Reading mutations in a minibinder against glycine cleavage system H protein

The binder covers a surface of glycine cleavage system H protein that runs from a set of strands, across loops, to a helical stretch. Exposed hydrophobic side chains lie there among acidic ones.

Target sequence: MSGLKFTEDHEWLSMESDEIGVVGITDYAQAQLGDLVFVELPEVGREVSQGEDIGVVESVKTASDIKSPVSGVVVAVNEALSDEPGKVNEDPTGEGWIYKISLSNASEVESLMDDAAYKALTGE

Starting binder sequence: SRREIERIDRRVEKAIRKLRAVRGKDRARFRRLLKILIFHLIRYIQAMKSDDEKLKRYKRNLEYLFENIQEIEDLDEVFEYALRVFADLKRRN

Predicted structure:
């Protein structure tokens, strides 16, 4: 499959098809936040713009907005996170996926960071 | 702030609905959801920024329940307590 794309706000995007993307937070982000207690999932059917706040992740110490890496419509959410938010800590790029989005502007994907650019951002 | 309290209130309401839906059907899931409800109630009290002694006692009790949720056997008692706390918080706002 295609490699992951990233934002400066530590979201990742993986294209599941030509028009459906899967979004979560990076391993770097979950490590910085610590153990999550709550994930606020977006509503299926919500239309969002690139960079718009779409959800929240909370630990006992801090809360962080999840921003959408691309414009589109939410088509699925990871319901397991409603009572098992720790899956984001355990497997952030796999079982810890947060939502799926149907892209309204596929060209936005090209504006996102590849792995090398993201590693440069986080100092790896 | 009042907007923050309203947001937390909606999260509490949603958590309660989920807890009622799984009560008696999936004990492990009920425990996990109960921990989240307790977390929201602690945040609710924090957002109220009150010096009230009863609210301070609620917060201490909820913090104890949060930290010890894995060891508690009578989860229904915890849920009923949480419901009583929420009812009082709503009356105050």
């Amino acid at each position: 499959m295609s490699g992951l794309k990233f934002t400066e706000d530590h979201e990742w995007l993986s294209m599941e098809s030509d028009e459906i993307g899967v979004v979560g937070i990076t391993d770097y982000a979950q490590a910085q936040l610590g153990d999550l207690v709550f994930v606020e999932l977006p509503e299926v059917g919500r239309e969002v713009s690139q960079g718009e706040d779409i959800g929240v992740v909370e630990s006992v110490k801090t809360a962080s907005d999840i921003k959408s890496p691309v414009s589109g419509v939410v088509v699925a959410v990871n319901e397991a996170l409603s009572d098992e938010p720790g899956k984001v800590n355990e497997d952030p790029t796999g079982e810890g996926w947060i939502y799926k989005i149907s892209l309204s502007n596929a060209s936005e994907v090209e504006s996102l960071m590849d792995d090398a650019a993201y590693k440069a951002l986080t100092g790896e | 702030s009042r907007r923050e309290i309203e947001r937390i209130d909606r999260r509490v309401e949603k958590a309660i609905r989920k807890l009622r839906a799984v009560r008696g059907k999936d004990r492990a899931r009920f425990r996990r959801l109960l921990k989240i409800l307790i977390f929201h109630l602690i945040r609710y009290i924090q957002a109220m920024k009150s010096d009230d002694e009863k609210l301070k006692r609620y917060k201490r009790n909820l913090e104890y329940l949060f930290e010890n949720i894995q060891e508690i056997e009578d989860l229904d008692e915890v849920f009923e307590y949480a419901l009583r706390v929420f009812a009082d918080l709503k009356r105050r706002n």

The binder is a 93-residue helical protein that initially meets the target through its first three helices. Every structure and outcome here is a model's prediction, and none has been checked by experiment. Each variant is made from, and compared with, the best design so far, called the incumbent. Mutations are always in the binder, and the target's residues are identified as such.

1. Problem: Rate L33N in the model: helps, hurts, or neutral? Solution: It hurts. L33, on helix 2, rests against target D83, and with asparagine there the model cannot place the binder reliably. Although its neighbor is charged, this position may need a nonpolar side chain to cover the aspartate's carbon atoms or support the helix. L33 stays.

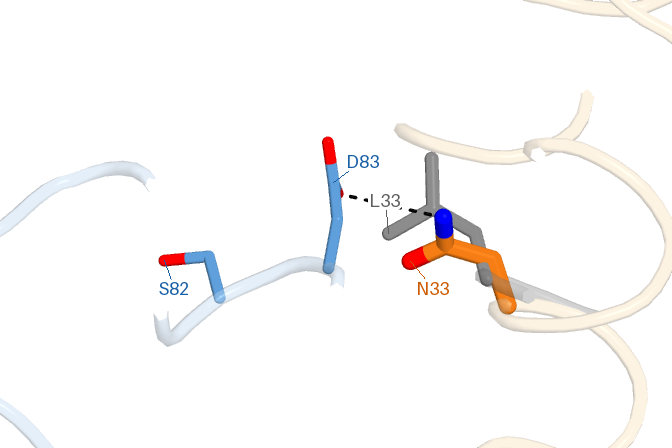
L33N near target S82 and D83, with the old side chain in gray, the new one in orange and the target's residues in blue. In every panel, a dashed line is a polar contact in that particular model; the description keeps to bonds found in a majority of the models.

2. Problem: With F39I, would the binder be expected to hold the target more firmly? Solution: No, much less firmly. F39, on helix 2, lies against target V37, F38 and E58 on the strands. The isoleucine variant has no dependable binding arrangement. Isoleucine is also hydrophobic, so the likely loss is the reach and broad, flat face of the ring. The incumbent is unchanged.

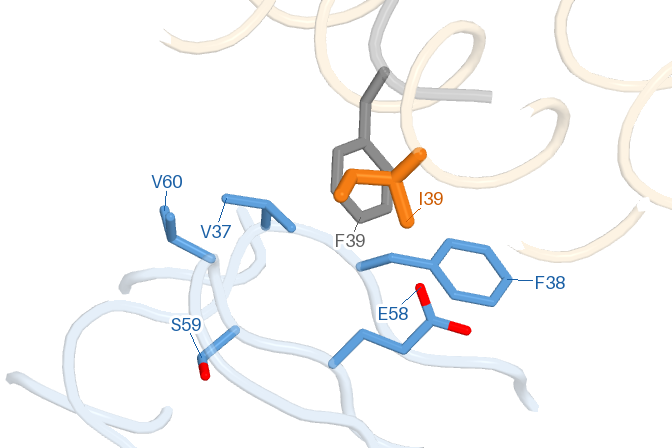
F39I with target V37, F38, E58, S59 and V60.

3. Problem: Would R43K help or hurt the predicted interaction? Solution: Neither, really. R43, on helix 2, forms a salt bridge with target E58. Lysine keeps the charge but loses the bridge and only grazes target V60, while binder I36 loses contact with target D83. These contacts seem dispensable in this design, but the variant offers no gain and R43 remains.

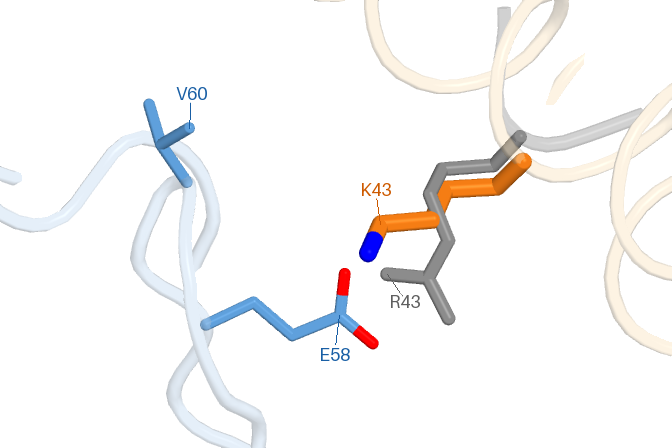
R43K with target E58 and V60.

4. Problem: Is the modelled binder improved by K14I? Solution: It appears not; little changes. K14, on helix 1, only brushes target E43, and isoleucine makes no lasting contact. Binder I36 again loses target D83. With so faint an interaction to begin with, there is probably little to forfeit by removing the charge. K14 is kept.

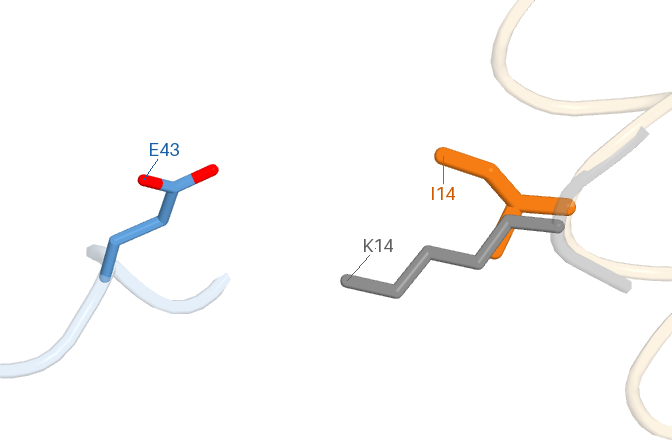
K14I beside target E43.

5. Problem: Claim: the variant carrying R11L and R43H is predicted to bind about as well as the incumbent. True or false? Solution: False; it is predicted to bind far worse. R11, on helix 1, leans on target F38 and forms salt bridges with target E40 and E58, and R43 also pairs with that E58. With both replaced, the binder's placement becomes uncertain. Stripping positive charge from this acidic patch is a plausible cause, but the blame cannot be assigned to either mutation. Both are dropped.

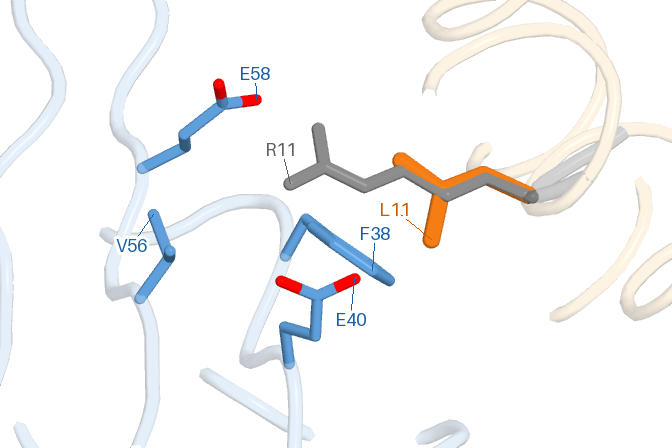
R11L, with the variant laid onto the earlier design's pose, near target F38, E40, V56 and E58.

6. Problem: What do L33I and I36E together do to the predicted affinity? Solution: They lower it. L33 and I36 sit a turn apart on helix 2, both against target D83, and the variant yields no trustworthy pose. A glutamate so close to an aspartate could be repelled, though this pairing cannot separate that effect from the change at 33. The starting design is still the incumbent.

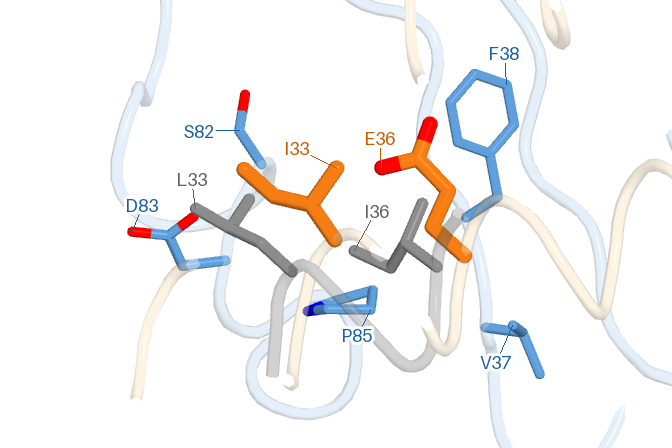
L33I and I36E with target V37, F38, S82, D83 and P85.

7. Problem: Rate I8Y for predicted binding: helps, hurts, or neutral? Solution: It helps. I8, on helix 1, has no consistent contact with the target, whereas tyrosine donates a hydrogen bond to target E58. Its greater length and hydroxyl tip presumably turn an idle position into a useful one. Meanwhile, binder I36 trades target D83 for target F38, and binder F39 loses contact with that same ring. The I8Y variant becomes the incumbent.

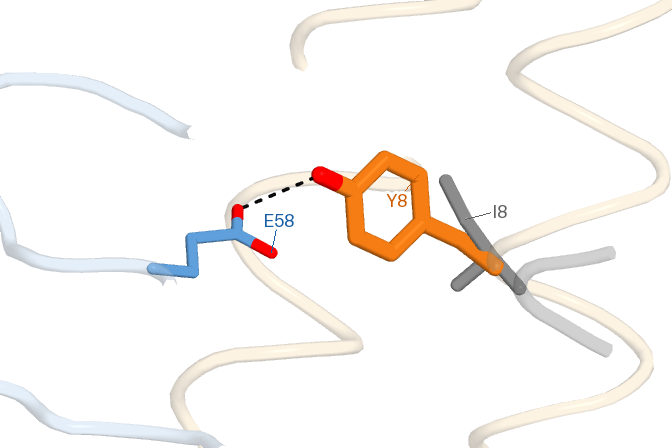
I8Y beside target E58.

8. Problem: Given H40L, would the binder be expected to grip the target more firmly? Solution: Yes, more firmly. Position 40, on helix 2, touches target F38 with either side chain, but leucine offers a wholly nonpolar surface, which probably suits the ring better than polar histidine does. Binder I36 also regains target D83, and binder F39 regains target F38, suggesting a better-seated helix. H40L is carried forward alongside I8Y.

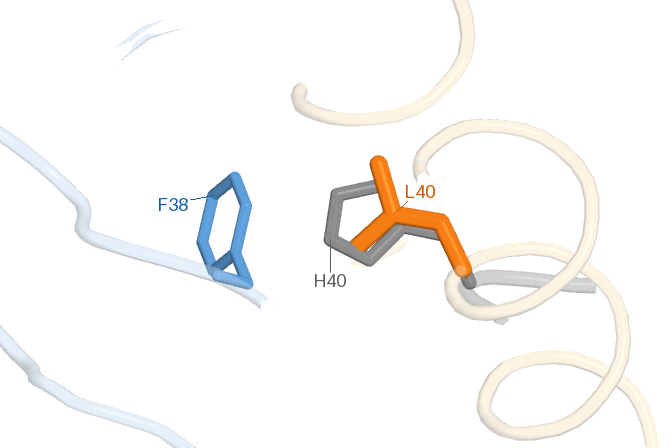
H40L beside target F38.

9. Problem: Would R32N help or hurt the modelled interaction? Solution: It would hurt. R32, on helix 2, lies along target D83 and E84 and forms a salt bridge with the aspartate. Asparagine, short and uncharged, makes only glancing contact with them. The loss of both reach and charge is the likely explanation, and R32 stays.

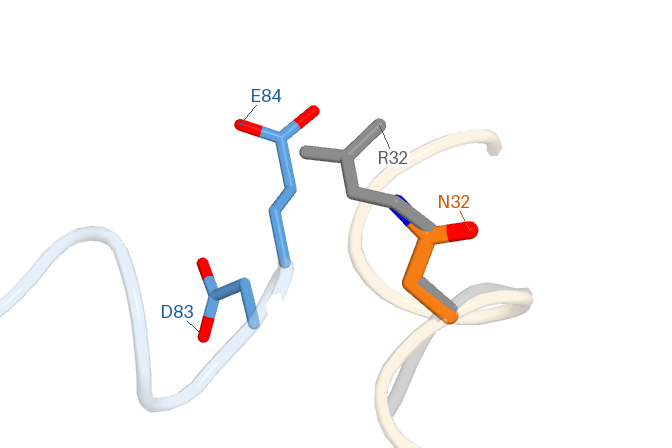
R32N with target D83 and E84.

10. Problem: Is this binder predicted to be improved by E77K? Solution: It appears not; the result is about the same. Position 77 is on helix 4, and neither glutamate nor lysine engages the target there. Added positive charge apparently does little this far from the interface, even against an acidic protein. The incumbent stands.

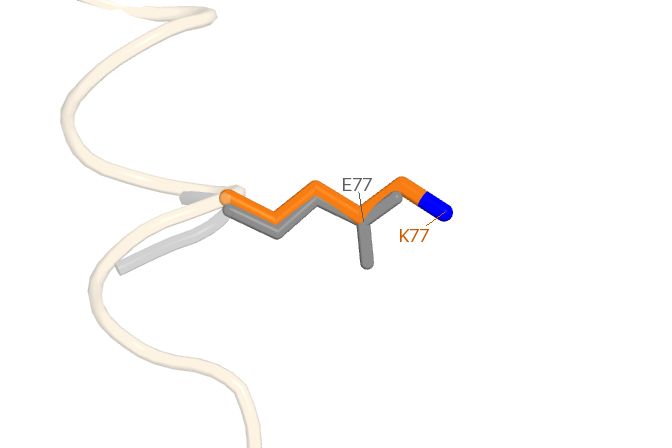
E77K, with no target residue close enough to be drawn.

11. Problem: Claim: the Y8I variant and the incumbent bind about equally in the model. True or false? Solution: False; the variant is predicted to bind far worse. By now Y8 both hydrogen-bonds to target E58 and rests against it, and restoring isoleucine leaves the binder without a convincing pose. This supports the tyrosine's importance. The starting design did find a pose with I8, so the benefit of L40 may depend on Y8. The tyrosine is retained.

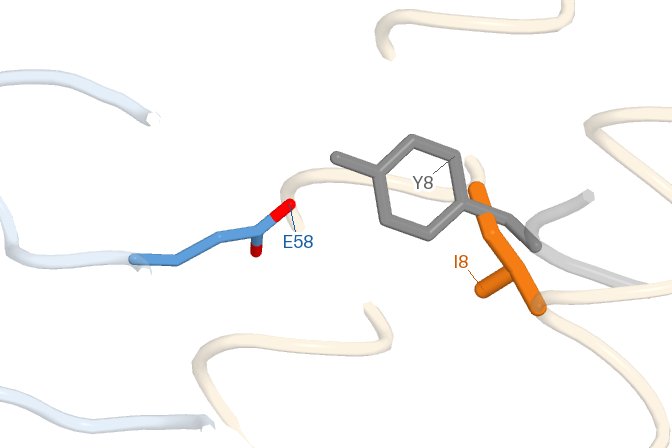
Y8I beside target E58.

12. Problem: What does L40E do to the binder's computed affinity? Solution: It lowers it sharply. Leucine's contact with target F38 gives way to an unresolved binding arrangement. Glutamate would put a charge against a hydrophobic ring on an already negative surface, which is probably costly on both grounds. L40 remains.

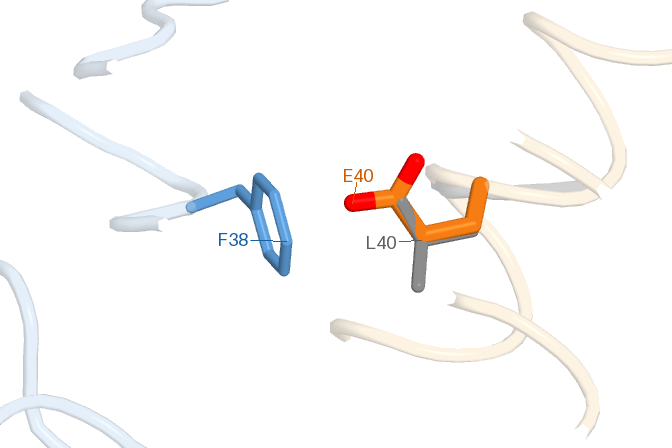
L40E, with the variant laid onto the earlier design's pose, beside target F38.

13. Problem: Rate R32N combined with L33I in the model: helps, hurts, or neutral? Solution: It hurts badly. N32 again gives up the salt bridge and scarcely reaches target D83 and E84. I33 touches target D83 as leucine did, and binder K18 gains a salt bridge to it, which evidently does not compensate. The drop exceeds that of R32N alone, so L33I seems to add a cost in this setting, though the contacts do not show why. Neither mutation is kept.

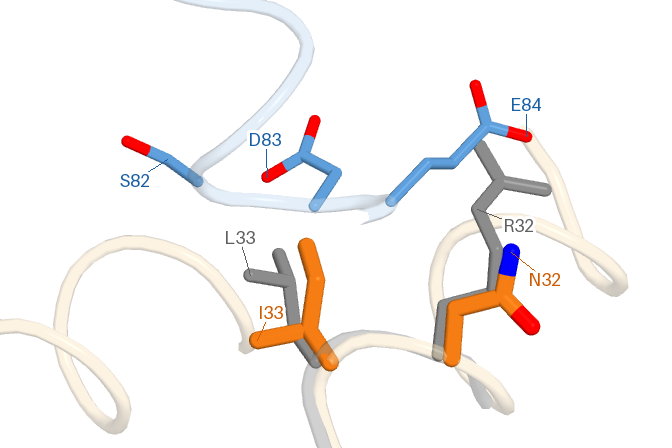
R32N and L33I with target S82, D83 and E84.

14. Problem: With F39V, would the predicted hold on the target be firmer? Solution: No, far weaker. Phenylalanine spans target V37, F38 and E58, and with valine the model cannot settle on a placement. Valine is smaller even than the isoleucine tried earlier, which strengthens the inference that hydrophobic character alone is insufficient here. F39 stays.

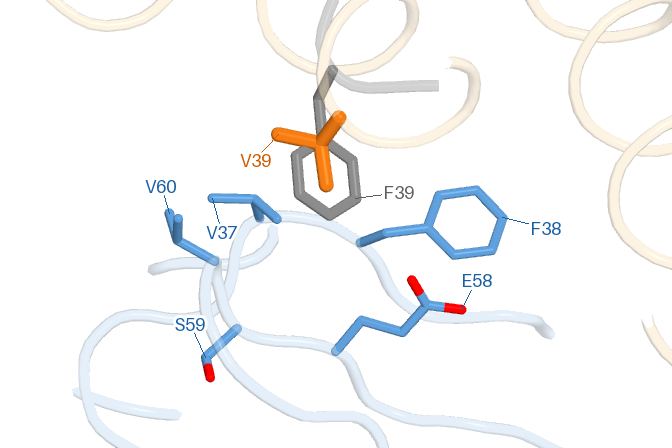
F39V with target V37, F38, E58, S59 and V60.

15. Problem: Would R32I be expected to help or hurt the interaction? Solution: To hurt, and severely. Arginine's contacts with target D83 and E84 give way to a pose too uncertain to interpret. Isoleucine cannot form the salt bridge and offers these acids no polar partner. With both a polar and a nonpolar replacement faring worse, a long, positive side chain looks like the requirement. The incumbent keeps R32.

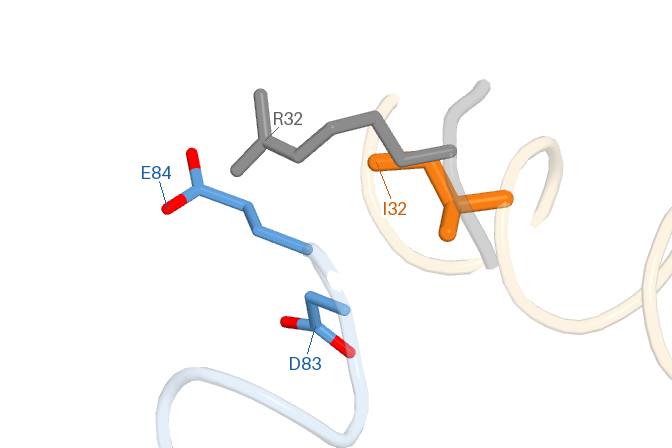
R32I with target D83 and E84.

16. Problem: Is predicted binding improved by R11V together with L33I? Solution: It appears so. V11 gives up arginine's salt bridges to target E40 and E58 but nestles against target F38 and E40. Binder R7, a turn away, takes over the bridges and also touches target V56, perhaps because valine leaves it room. I33 keeps leucine's contact with target D83. The visible rearrangement centers on position 11, but neither mutation was tried alone, so the credit belongs to the pair. This variant becomes the incumbent.

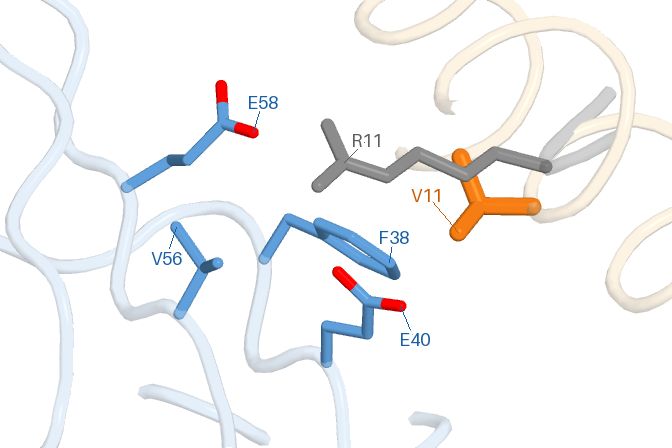
R11V with target F38, E40, V56 and E58.

17. Problem: Claim: the F39R variant is expected to bind about as well as the incumbent. True or false? Solution: False; it is expected to bind far worse. F39 now contacts target S59 as well as V37, F38 and E58, and the arginine variant has no credible pose. Arginine could in principle pair with the target's glutamate, but a flexible, charged chain is probably a poor substitute for a ring over this partly hydrophobic patch. F39 is kept.

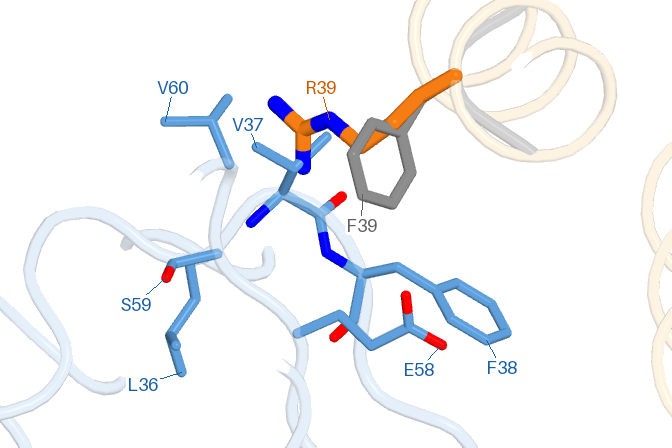
F39R, with the variant laid onto the earlier design's pose, near target L36, V37, F38, E58, S59 and V60.

18. Problem: What does L40F do to the modelled affinity? Solution: It lowers it greatly. Leucine fits against target F38, whereas phenylalanine leaves the binder's position in doubt. Both are hydrophobic, so size or shape is the likely issue: the larger, rigid ring may crowd the interface. The incumbent stands.

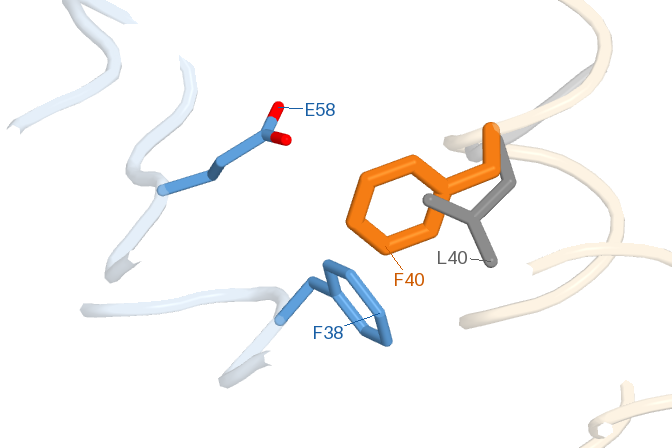
L40F, with the variant laid onto the earlier design's pose, near target F38 and E58.

The best design overall is variant 16, which carries I8Y, R11V, L33I and H40L. It is predicted to bind far better than the starting design, and its interface is modelled with confidence.

Final binder sequence: SRREIERYDRVVEKAIRKLRAVRGKDRARFRRILKILIFLLIRYIQAMKSDDEKLKRYKRNLEYLFENIQEIEDLDEVFEYALRVFADLKRRN

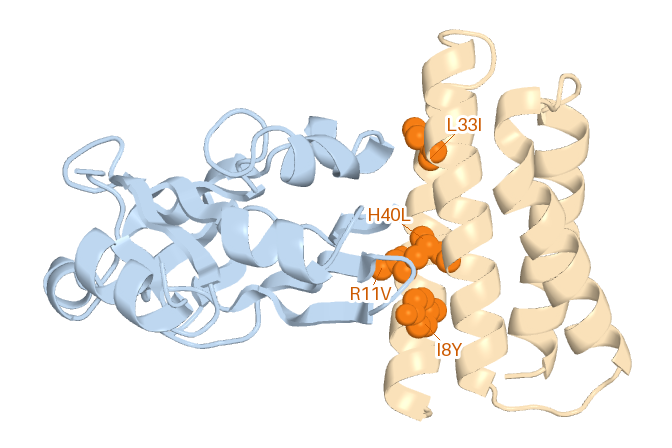
The final complex, with the target in pale blue, the binder in pale orange and the side chains that differ from the start as orange spheres.

The predictions favor a closely fitted hydrophobic center over target V37 and F38. It calls for phenylalanine at binder position 39, where every replacement tried fares far worse, and leucine at 40, which outperforms histidine, glutamate and phenylalanine. Binder V11, I36 and F66 add nonpolar contacts, although their individual contributions are not isolated.

Around that center, the predictions favor hydrogen-bond donors and positive charges that reach the target's acids. Tyrosine at binder position 8 serves target E58, and arginine at 32 serves target D83, with a nonpolar neighbor at 33. In the final model, binder R7 pairs with target E40 and E58, and binder R10, K14, K18, R29 and R43 extend the charged rim. Some of that rim looks flexible, since K14I and R43K each change little in the starting design.

The changes to avoid, by these predictions, are shrinking or charging binder position 39, putting an acid or a larger ring at 40, returning 8 to isoleucine, placing asparagine at 33, and swapping R32 for a short, neutral residue. Positive charge appears useful where it can meet a target acid, and brings no gain at a remote position such as 77.